The only tryptophan in this target stands on a helix among phenylalanines, leucines and valines, with arginines and glutamates close by. A binder here has to satisfy two kinds of surface at once: a greasy groove and a charged rim. The target is a DUF1127 domain-containing protein from Paracoccaceae, and the binder is a nanobody of 122 residues. Every structure and every binding outcome below is computed; none is measured.

The target reads: MRERLQSVFARWRSLKEIEALSERDLSDIGLSRAEVIDFVQMPVDSPRRLAAMAEIFGLTEAELRAEHEAYLDLLRNCGHCGARRACSETLAHADQARPADCGFCPNAAEYAARAALKAQAAR

The starting nanobody reads: QVQLQESGGGLVQAGGSLRLSCAASGNTSGIFLEGWYRQAPGKEREFVASILFYFLKNYADSVKGRFTISRDNAKNTVYLQMNSLKPEDTAVYYCAVGYDDPDSPDGIYEYWGQGTQVTVSS

Predicted structure:
């Protein structure tokens, strides 16, 4: 296999694909060009960290992605997180972690709110 | 480990439509890039479409306006809707995903499907 996905990723990271986006494209996305630049430069493990942290609160990644704009807000917060060391330490022992242990996480309040709504819906 | 199952290929008349599906299973939380490629007999595999971070779409020039990549979060499935098909679209279509991998030189480990045949007759 000669062509690989990394060339697609490199085009986004080099900003070539973002420079090619029209104003209609950006309007459809709901982000400015600067915001898209910010997204493509976040750590590639951000989605996996987000999913693992949300699971501590009893949420699945599929549930979070169901609301597209809200999911992107969570991902943006995780991608710019200043507490990656605390996050890694918690995730190394995720089976023992509780929501109360996750105060370092910029998404913790939103995960807790989502979990409360999910619990209400299950009644 | 991620497994990819492609479906939806077949024989179709020029001008027709097909929808390809790629279902991902296993440990899918590390996927951050999803795409479709195609390879016609005697040609190199070429890029068709991709989604980066679940929303940023990109298309090869040859398919823009005719093909649409999308995903269903509940089914963890990526689709390629192919409209206005031409004989030139005849190829084996491959689903591929990029998985975060800090040990890879590019930070990406690639998983590939087995391919599904699309044949467009004139």
């Amino acid at each position: 296999m000669r062509e690989r996905l990394q060339s697609v990723f490199a085009r986004w990271r080099s900003l070539k694909e973002i420079e090619a986006l029209s104003e209609r494209d950006l309007s459809d996305i709901g982000l400015s060009r600067a915001e898209v630049i910010d997204f493509v430069q976040m750590p590639v493990d951000s989605p996996r960290r987000l999913a693992a942290m949300a699971e501590i609160f009893g949420l699945t990644e599929a549930e979070l992605r169901a609301e597209h704009e809200a999911y992107l807000d969570l991902l943006r917060n995780c991608g710019h997180c200043g507490a990656r060391r605390a996050c890694s330490e918690t995730l190394a022992h995720a089976d023992q972690a509780r929501p109360a242990d996750c105060g370092f996480c910029p998404n913790a309040a939103e995960y807790a709110a989502r979990a409360a709504l999910k619990a209400q819906a299950a009644r | 480990q991620v497994q990819l199952q492609e479906s939806g290929g077949g024989l179709v008349q020029a001008g027709g439509s097909l929808r390809l599906s790629c279902a991902a299973s296993g440990n899918t939380s590390g996927i951050f890039l999803e795409g479709w490629y195609r390879q016609a007999p005697g040609k190199e595999r070429e890029f068709v479409a991709s989604i980066l971070f679940y929303f940023l779409k990109n298309y090869a020039d040859s398919v823009k306006g005719r093909f649409t990549i999308s995903r269903d979060n509940a089914k963890n499935t990526v689709y390629l809707q192919m409209n206005s098909l031409k004989p030139e679209d005849t190829a084996v279509y491959y689903c591929a995903v990029g998985y975060d991998d800090p040990d890879s030189p590019d930070g990406i480990y690639e998983y590939w499907g087995q391919g599904t045949q699309v044949t467009v007759s004139s």

Residues are numbered sequentially along each chain, not by an antibody scheme. The starting nanobody is the first reference. Each variant is compared with the current reference and replaces it only if predicted to bind better.

The first variant combines Tyr54→Trp in CDR2 with Glu110→Leu in CDR3. In the reference, Tyr54 hydrogen-bonds to target Arg65 and packs against Arg65 and Tyr71. Glu110 forms a salt bridge with target Arg4, and its side chain hydrogen-bonds to the backbone of Leu5 and Gln6. So, this variant versus the reference: it is predicted to bind far weaker, and the reference stays. Trp54 now rests on Pro47, Glu61 and Arg65, Leu110 keeps Leu5, and the whole binder shifts. Leucine has no charge to offer Arg4, a likely part of the loss, though the two changes are not separated.

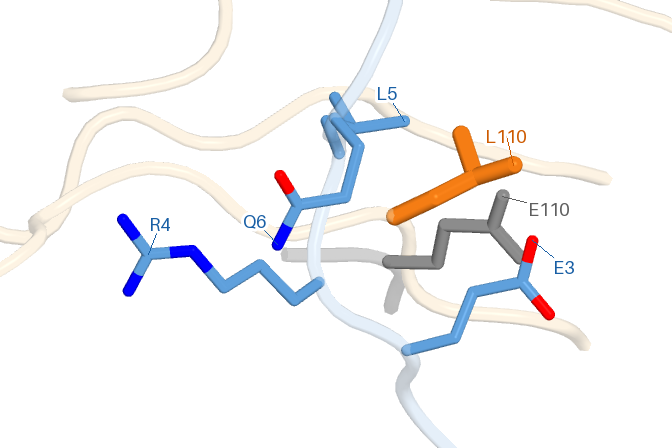
Glu110→Leu near target residues Glu3, Arg4, Leu5 and Gln6, with the old side chain in gray, the new one in orange and the target's residues in blue. These views use one predicted model apiece and draw its polar contacts as dashes; a bond that most other predictions lack is treated as absent in the text.

The second variant pairs Phe53→Gln in CDR2 with Asp106→Asn in CDR3. Phe53 packs on target Val40, Met42 and Pro47, while Asp106 only grazes Gln6. The variant's predicted affinity, set against the reference, comes out far behind, so the reference is kept. The model finds no trustworthy placement, leaving no new contacts to read. A polar amide is probably a poor replacement for an aromatic ring in so greasy a pocket.

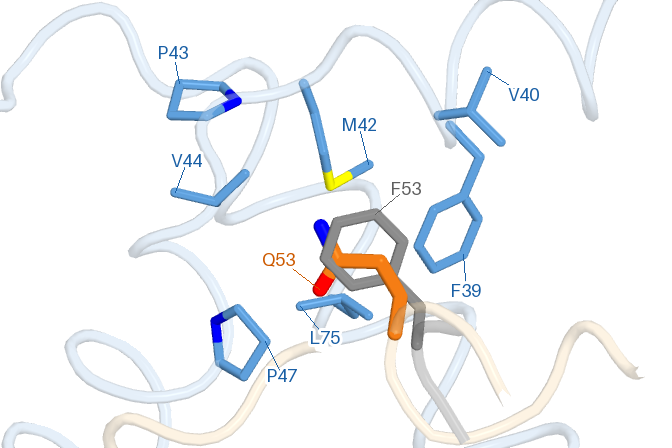
Phe53→Gln beside target residues Phe39, Val40, Met42, Pro43, Val44, Pro47 and Leu75.

Next come Leu56→His in CDR2 and Gly107→Phe in CDR3. Leu56 packs on target Trp12 and Val36; Gly107 has no lasting contact. The variant shows greatly reduced predicted binding to the target, and the reference stands. Its position on the target cannot be modelled reliably. Histidine is more polar than leucine, which may suit Trp12 and Val36 poorly, but the bulky Phe107 could equally be at fault.

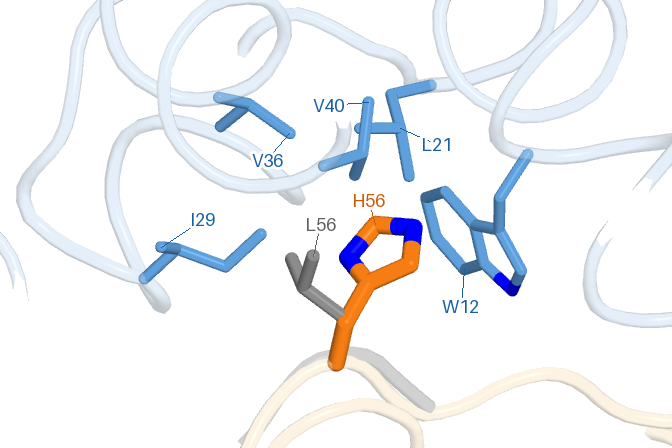
Leu56→His, laid onto the reference's pose, near target residues Trp12, Leu21, Ile29, Val36 and Val40.

The binder is then altered by Leu33→Met in CDR1 and Lys57→Ile in CDR2. Leu33 packs on target Leu5, and Lys57 lightly brushes Trp12. The predicted grip on the target is thereby tightened, and this variant becomes the reference. Met33 keeps Leu5 and adds Val8 and Phe9, while Ile57 touches Trp12 as lightly as lysine did. Nearby, Asn58 gains packing on Val8 and a hydrogen bond to Trp12. Methionine's longer, flexible side chain plausibly accounts for the added reach, although Ile57 is not tested alone.

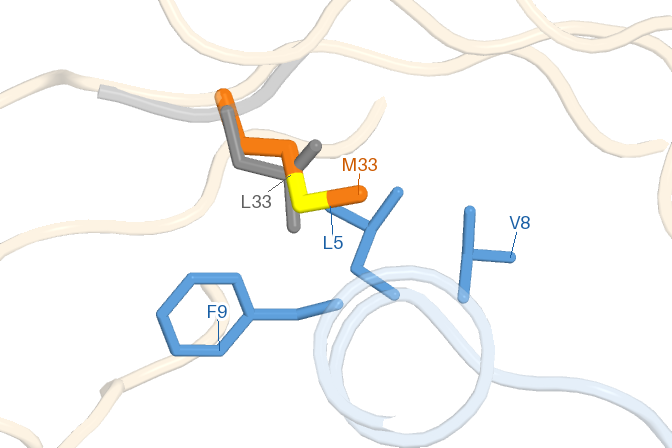
Leu33→Met against target residues Leu5, Val8 and Phe9.

Consider Phe53→Asn and Tyr54→Arg in CDR2, together with Ala96→Phe in CDR3. In the new reference, Phe53 packs on target Phe39, Val40 and Met42; Tyr54 packs on Pro47, Arg65 and Tyr71 and hydrogen-bonds to Arg65; Ala96 lies lightly against Leu5. The trio is predicted to worsen binding greatly, and the reference remains. No dependable complex emerges from the model. Arg54 would bring positive charge toward the target's own Arg65, a likely repulsion, but three changes share the blame.

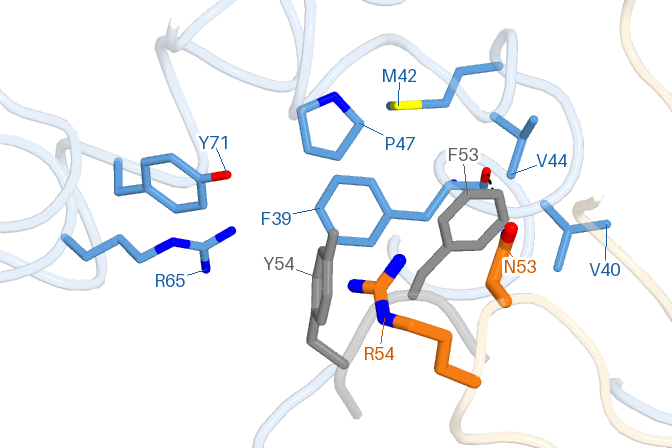
Phe53→Asn and Tyr54→Arg among target residues Phe39, Val40, Met42, Val44, Pro47, Arg65 and Tyr71.

Another variant joins Glu34→Met in CDR1 to Phe55→Val in CDR2. Glu34 makes only slight contact with target Leu5, whereas Phe55 packs on Ile29, Leu31, Phe39 and Leu72. So, this variant versus the reference: it is predicted to bind far weaker and is set aside. The computed placement is too uncertain to interpret. Valine is smaller than phenylalanine and has no ring, so it probably fills this pocket less well.

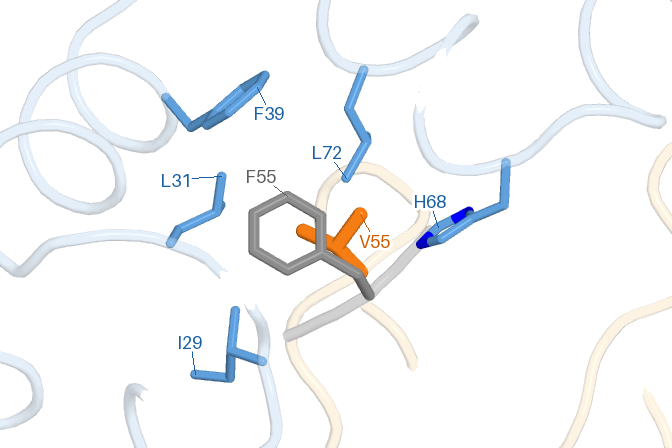
Phe55→Val, laid onto the reference's pose, near target residues Ile29, Leu31, Phe39, His68 and Leu72.

Phe55→Val returns with Gly30→Ser in CDR1 and Gly98→Leu in CDR3. Gly30 sits lightly by target Arg48 and Gly98 lightly by Leu5; Phe55 holds its four hydrophobic neighbors. The predicted affinity of this variant, set against the reference, comes out behind, though not by a wide margin, and the reference stays. Val55 keeps Phe39 and Leu72 but loses Ile29 and Leu31. Leu98 gains packing on Leu5, Gln6 and Phe9, and Ser30 changes little. The smaller side chain at 55 is the likeliest weakness.

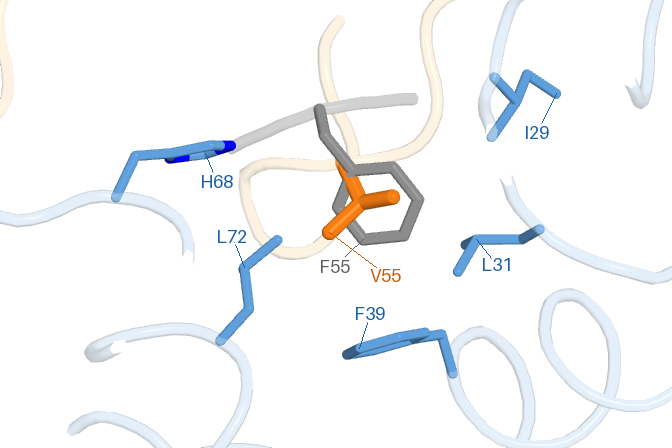
Phe55→Val, in the variant with Gly30→Ser and Gly98→Leu, near target residues Ile29, Leu31, Phe39, His68 and Leu72.

The same pair without the CDR3 change, Gly30→Ser and Phe55→Val, starts from the same contacts: a light touch on target Arg48 and the packing of Phe55 in its pocket. This variant shows reduced predicted binding to the target, again by a plain rather than large step, and the reference holds. Val55 now packs only on Leu72, while Ser30 still just skims Arg48. Lost hydrophobic contact at 55 remains the simplest reading.

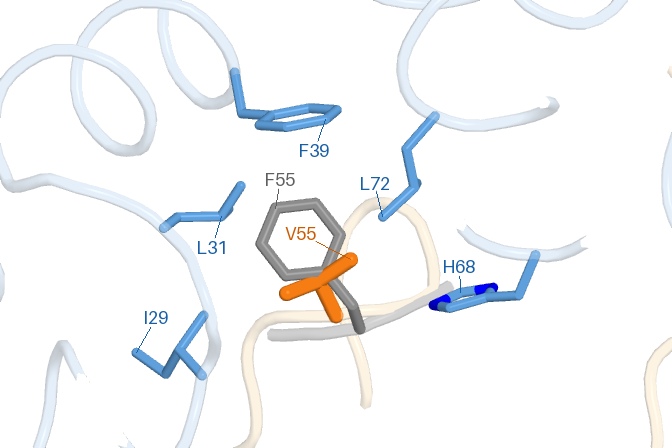
Phe55→Val, in the variant with Gly30→Ser, near target residues Ile29, Leu31, Phe39, His68 and Leu72.

The binder is next altered by Ser29→Trp in CDR1 and Ile108→Val in CDR3. Ser29 makes passing contact with target Pro47, Arg48, Ala51 and Glu61; Ile108 packs on Leu5 and Gln6. The predicted grip is thereby loosened severely, and the reference is unchanged. Trp29 packs on Arg48, but Val108 keeps only Gln6, and Asn58 loses Val8. Valine's smaller size may explain the missing Leu5 contact; the contacts do not explain so large a drop.

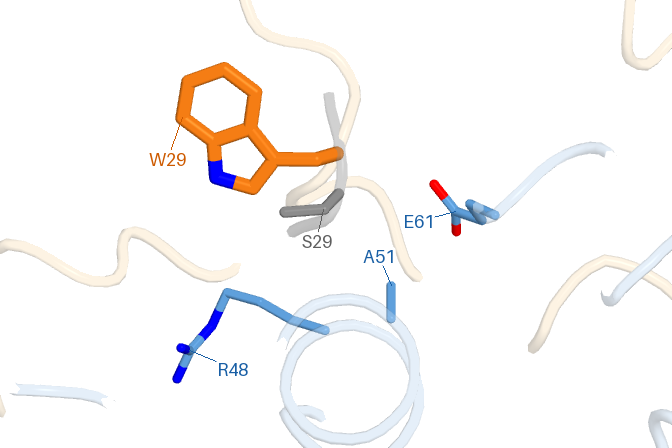
Ser29→Trp beside target residues Arg48, Ala51 and Glu61.

Consider Phe55→Met in CDR2 with Ile108→Leu in CDR3. Phe55 packs on target Ile29, Leu31, Phe39 and Leu72, and Ile108 on Leu5 and Gln6. The pair is predicted to worsen binding greatly, so the reference stays. The model cannot settle on a complex. Methionine is hydrophobic but lacks an aromatic ring, which may matter beside Phe39; the change at 108 leaves this open.

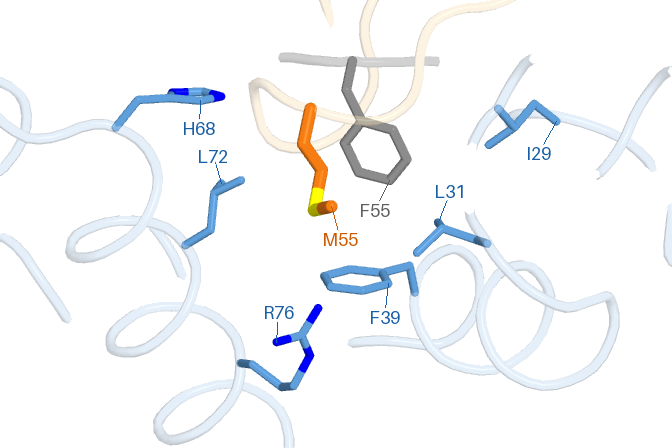
Phe55→Met near target residues Ile29, Leu31, Phe39, His68, Leu72 and Arg76.

Tyr54→Phe in CDR2 and Asp100→Ile in CDR3 are tried together. Tyr54 hydrogen-bonds to target Arg65 and packs on Pro47, Arg65 and Tyr71. Asp100 forms a salt bridge with Arg48 and also packs on Val44 and Asp45. So, the variant versus the reference: it is predicted to bind far weaker and is not adopted. The modelled arrangement is unreliable. Neither new side chain can replace the polar partner it removes, but the contacts cannot show which loss matters.

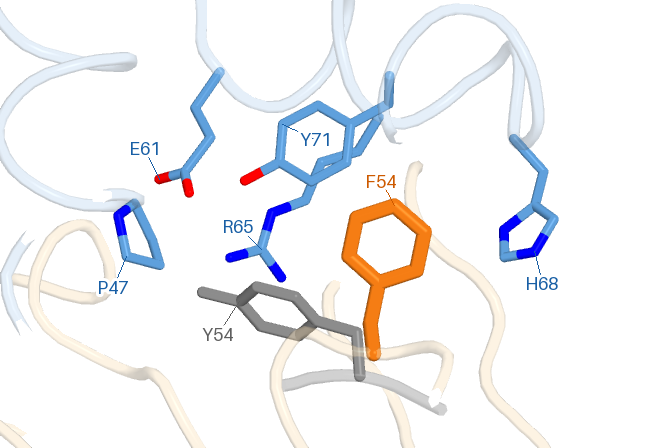
Tyr54→Phe near target residues Pro47, Glu61, Arg65, His68 and Tyr71.

In CDR1, Gly30→Glu is joined by Phe32→Gln. Gly30 barely reaches target Arg48, and Phe32 packs on Phe9 and Val44. The variant's predicted affinity, set against the reference, comes out far behind, and the reference persists. No firm placement is available. Glutamine is polar where Phe32 meets hydrophobic side chains, a probable handicap that Glu30's possible attraction to Arg48 does not visibly offset.

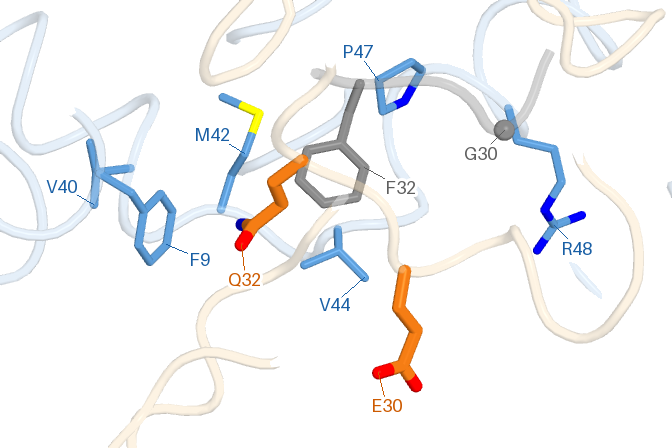
Gly30→Glu and Phe32→Gln near target residues Phe9, Val40, Met42, Val44, Pro47 and Arg48.

Three changes follow: Ser29→Thr in CDR1, Ser50→Thr in CDR2 and Asp106→Pro in CDR3. Ser29 and Ser50 have only light contacts, the first around target Arg48 and Glu61, the second with Leu5 and Val8. Asp106 now forms a salt bridge with Arg13. The variant shows greatly reduced predicted binding, and the reference stays. The binder shifts: Met33 loses Leu5 and Tyr37 loses Glu3, although Phe53 gains Val44 and Leu75. Pro106 has no steady contact and no charge for Arg13, one plausible cost among three changes.

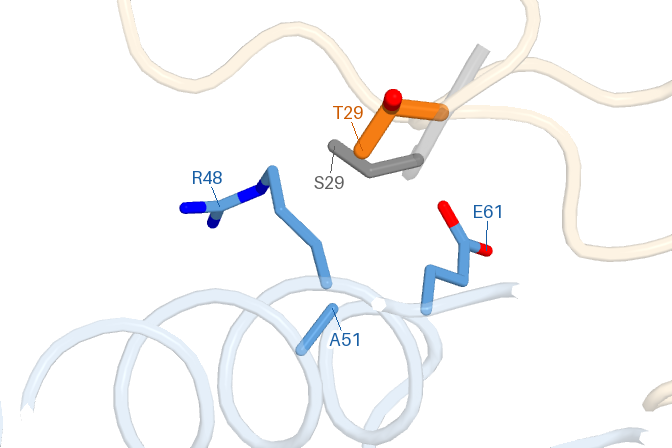
Ser29→Thr near target residues Arg48, Ala51 and Glu61.

The binder is altered by Asn58→Asp in CDR2 and Asp100→Pro in CDR3. Asn58 packs on target Val8 and Trp12 and hydrogen-bonds to Trp12; Asp100 has its salt bridge with Arg48 and its packing on Val44 and Asp45. The predicted grip is thereby loosened by a large step, and the reference is retained. With no credible placement, the contacts offer no explanation for which change, if either alone, is responsible.

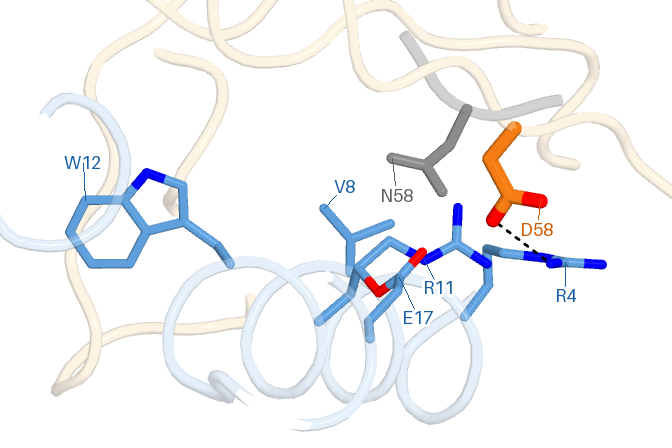
Asn58→Asp near target residues Arg4, Val8, Arg11, Trp12 and Glu17.

Consider a triple change within CDR2: Leu52→Phe, Tyr54→Asn and Phe55→Ile. Leu52 packs on target Phe9 and Trp12, Tyr54 on Pro47, Arg65 and Tyr71 with a hydrogen bond to Arg65, and Phe55 in its pocket of Ile29, Leu31, Phe39 and Leu72. Together they are predicted to worsen binding greatly, and the reference remains. The model gives no secure complex. Isoleucine is hydrophobic but not aromatic, so poorer filling at 55 may contribute, alongside the other two changes.

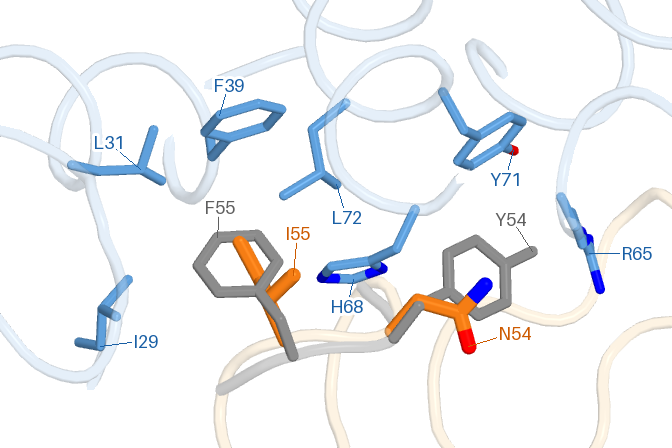
Tyr54→Asn and Phe55→Ile, laid onto the reference's pose, near target residues Ile29, Leu31, Phe39, Arg65, His68, Tyr71 and Leu72.

Leu56→Glu and Asn58→Leu, also in CDR2, come next. Leu56 packs on target Trp12 and Val36; Asn58 packs on Val8 and Trp12 and hydrogen-bonds to Trp12. So, this variant versus the reference: it is predicted to bind far weaker, and the reference stands. Its placement is again unresolved. A charged glutamate is an unlikely companion for Trp12 and Val36, though Leu58 may also contribute.

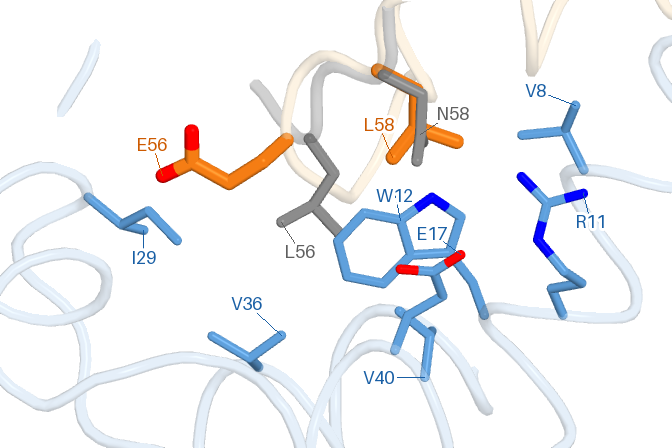
Leu56→Glu and Asn58→Leu, laid onto the reference's pose, near target residues Val8, Arg11, Trp12, Glu17, Ile29, Val36 and Val40.

Gly30→Ser and Gly98→Leu reappear, this time with Asn58→Asp. Gly30 and Gly98 touch target Arg48 and Leu5 only lightly, while Asn58 packs on Val8 and Trp12 and hydrogen-bonds to Trp12. The variant's predicted affinity, set against the reference, comes out ahead, and it becomes the reference. Asp58 exchanges its old contacts for a salt bridge with Arg2, despite like charge near Glu17. Leu98 packs on Leu5, Gln6 and Phe9. Opposite charge at 58 and added hydrophobic contact at 98 plausibly both help, but their shares are unknown.

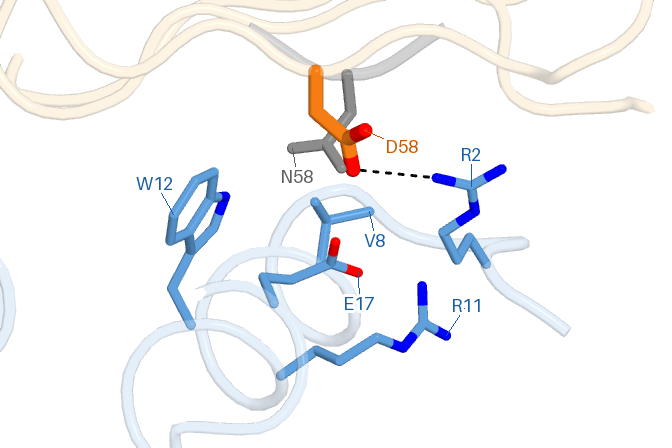
Asn58→Asp near target residues Arg2, Val8, Arg11, Trp12 and Glu17.

From this reference, Tyr54→Leu in CDR2 is combined with Asp100→Pro in CDR3. Tyr54 packs on target Pro47, Arg65, Tyr71 and Leu75 and hydrogen-bonds to Arg65; Asp100 packs on Val44 and Asp45 and forms its salt bridge with Arg48. The variant shows improved predicted binding to the target and becomes the reference. Leu54 keeps Arg65 and Tyr71, Pro100 keeps Val44 and Asp45, and Ser30 gains packing on Arg48. Since two polar interactions disappear, the contacts do not explain the gain.

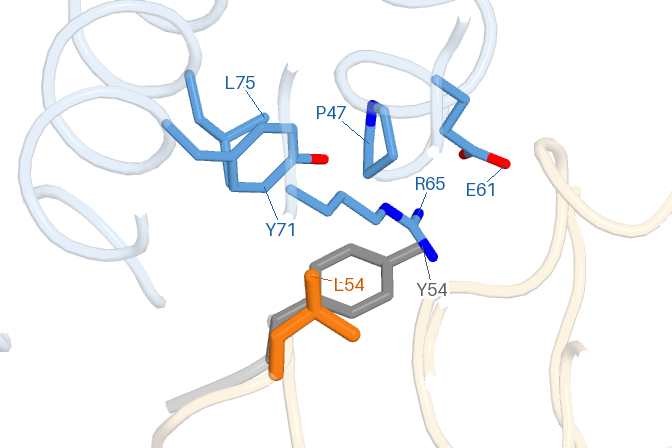
Tyr54→Leu near target residues Pro47, Glu61, Arg65, Tyr71 and Leu75.

This Tyr54→Leu, Asp100→Pro variant is the best design overall, predicted to bind far better than the starting nanobody. It also carries Ser30, Met33, Ile57, Asp58 and Leu98 from the earlier gains.

The best design reads: QVQLQESGGGLVQAGGSLRLSCAASGNTSSIFMEGWYRQAPGKEREFVASILFLFLIDYADSVKGRFTISRDNAKNTVYLQMNSLKPEDTAVYYCAVLYPDPDSPDGIYEYWGQGTQVTVSS

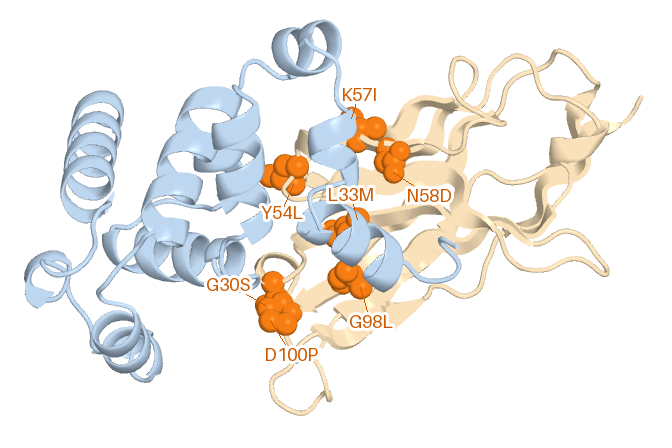
The whole final complex, with the target in pale blue, the binder in pale orange and the side chains that differ from the start as orange spheres.

What this target wants, so far as the predictions show, is a hydrophobic CDR2 held in place by a few well-matched charges. They favor phenylalanine at binder position 55, against target Ile29, Leu31, Phe39 and Leu72: valine, methionine and isoleucine all appear in weaker variants, always with other changes. Phenylalanine is likewise favored at 53 and 32, and leucine at 56, where the polar or charged replacements tried all accompany large predicted losses. Methionine at 33 and leucine at 98 extend the greasy contact to Leu5 and Phe9, and both belong to the best design.

At the charged rim, Glu110 is worth keeping for Arg4 and the neighboring backbone. Asp58 can pair with Arg2, but its effect depends on its companions: it appears in one much weaker variant and in the best design. Proline at 100 behaves the same way, so the salt bridge from Asp100 to Arg48 seems dispensable in the right setting. At 54, leucine is favored only in combination with Pro100, while tryptophan, arginine, phenylalanine and asparagine all occur in much weaker variants.

The predictions therefore advise against polar side chains in the hydrophobic pockets, smaller or non-aromatic ones at 55, and the loss of Glu110's charge. Because nearly every variant combines changes, these are preferences to test one position at a time, not settled rules.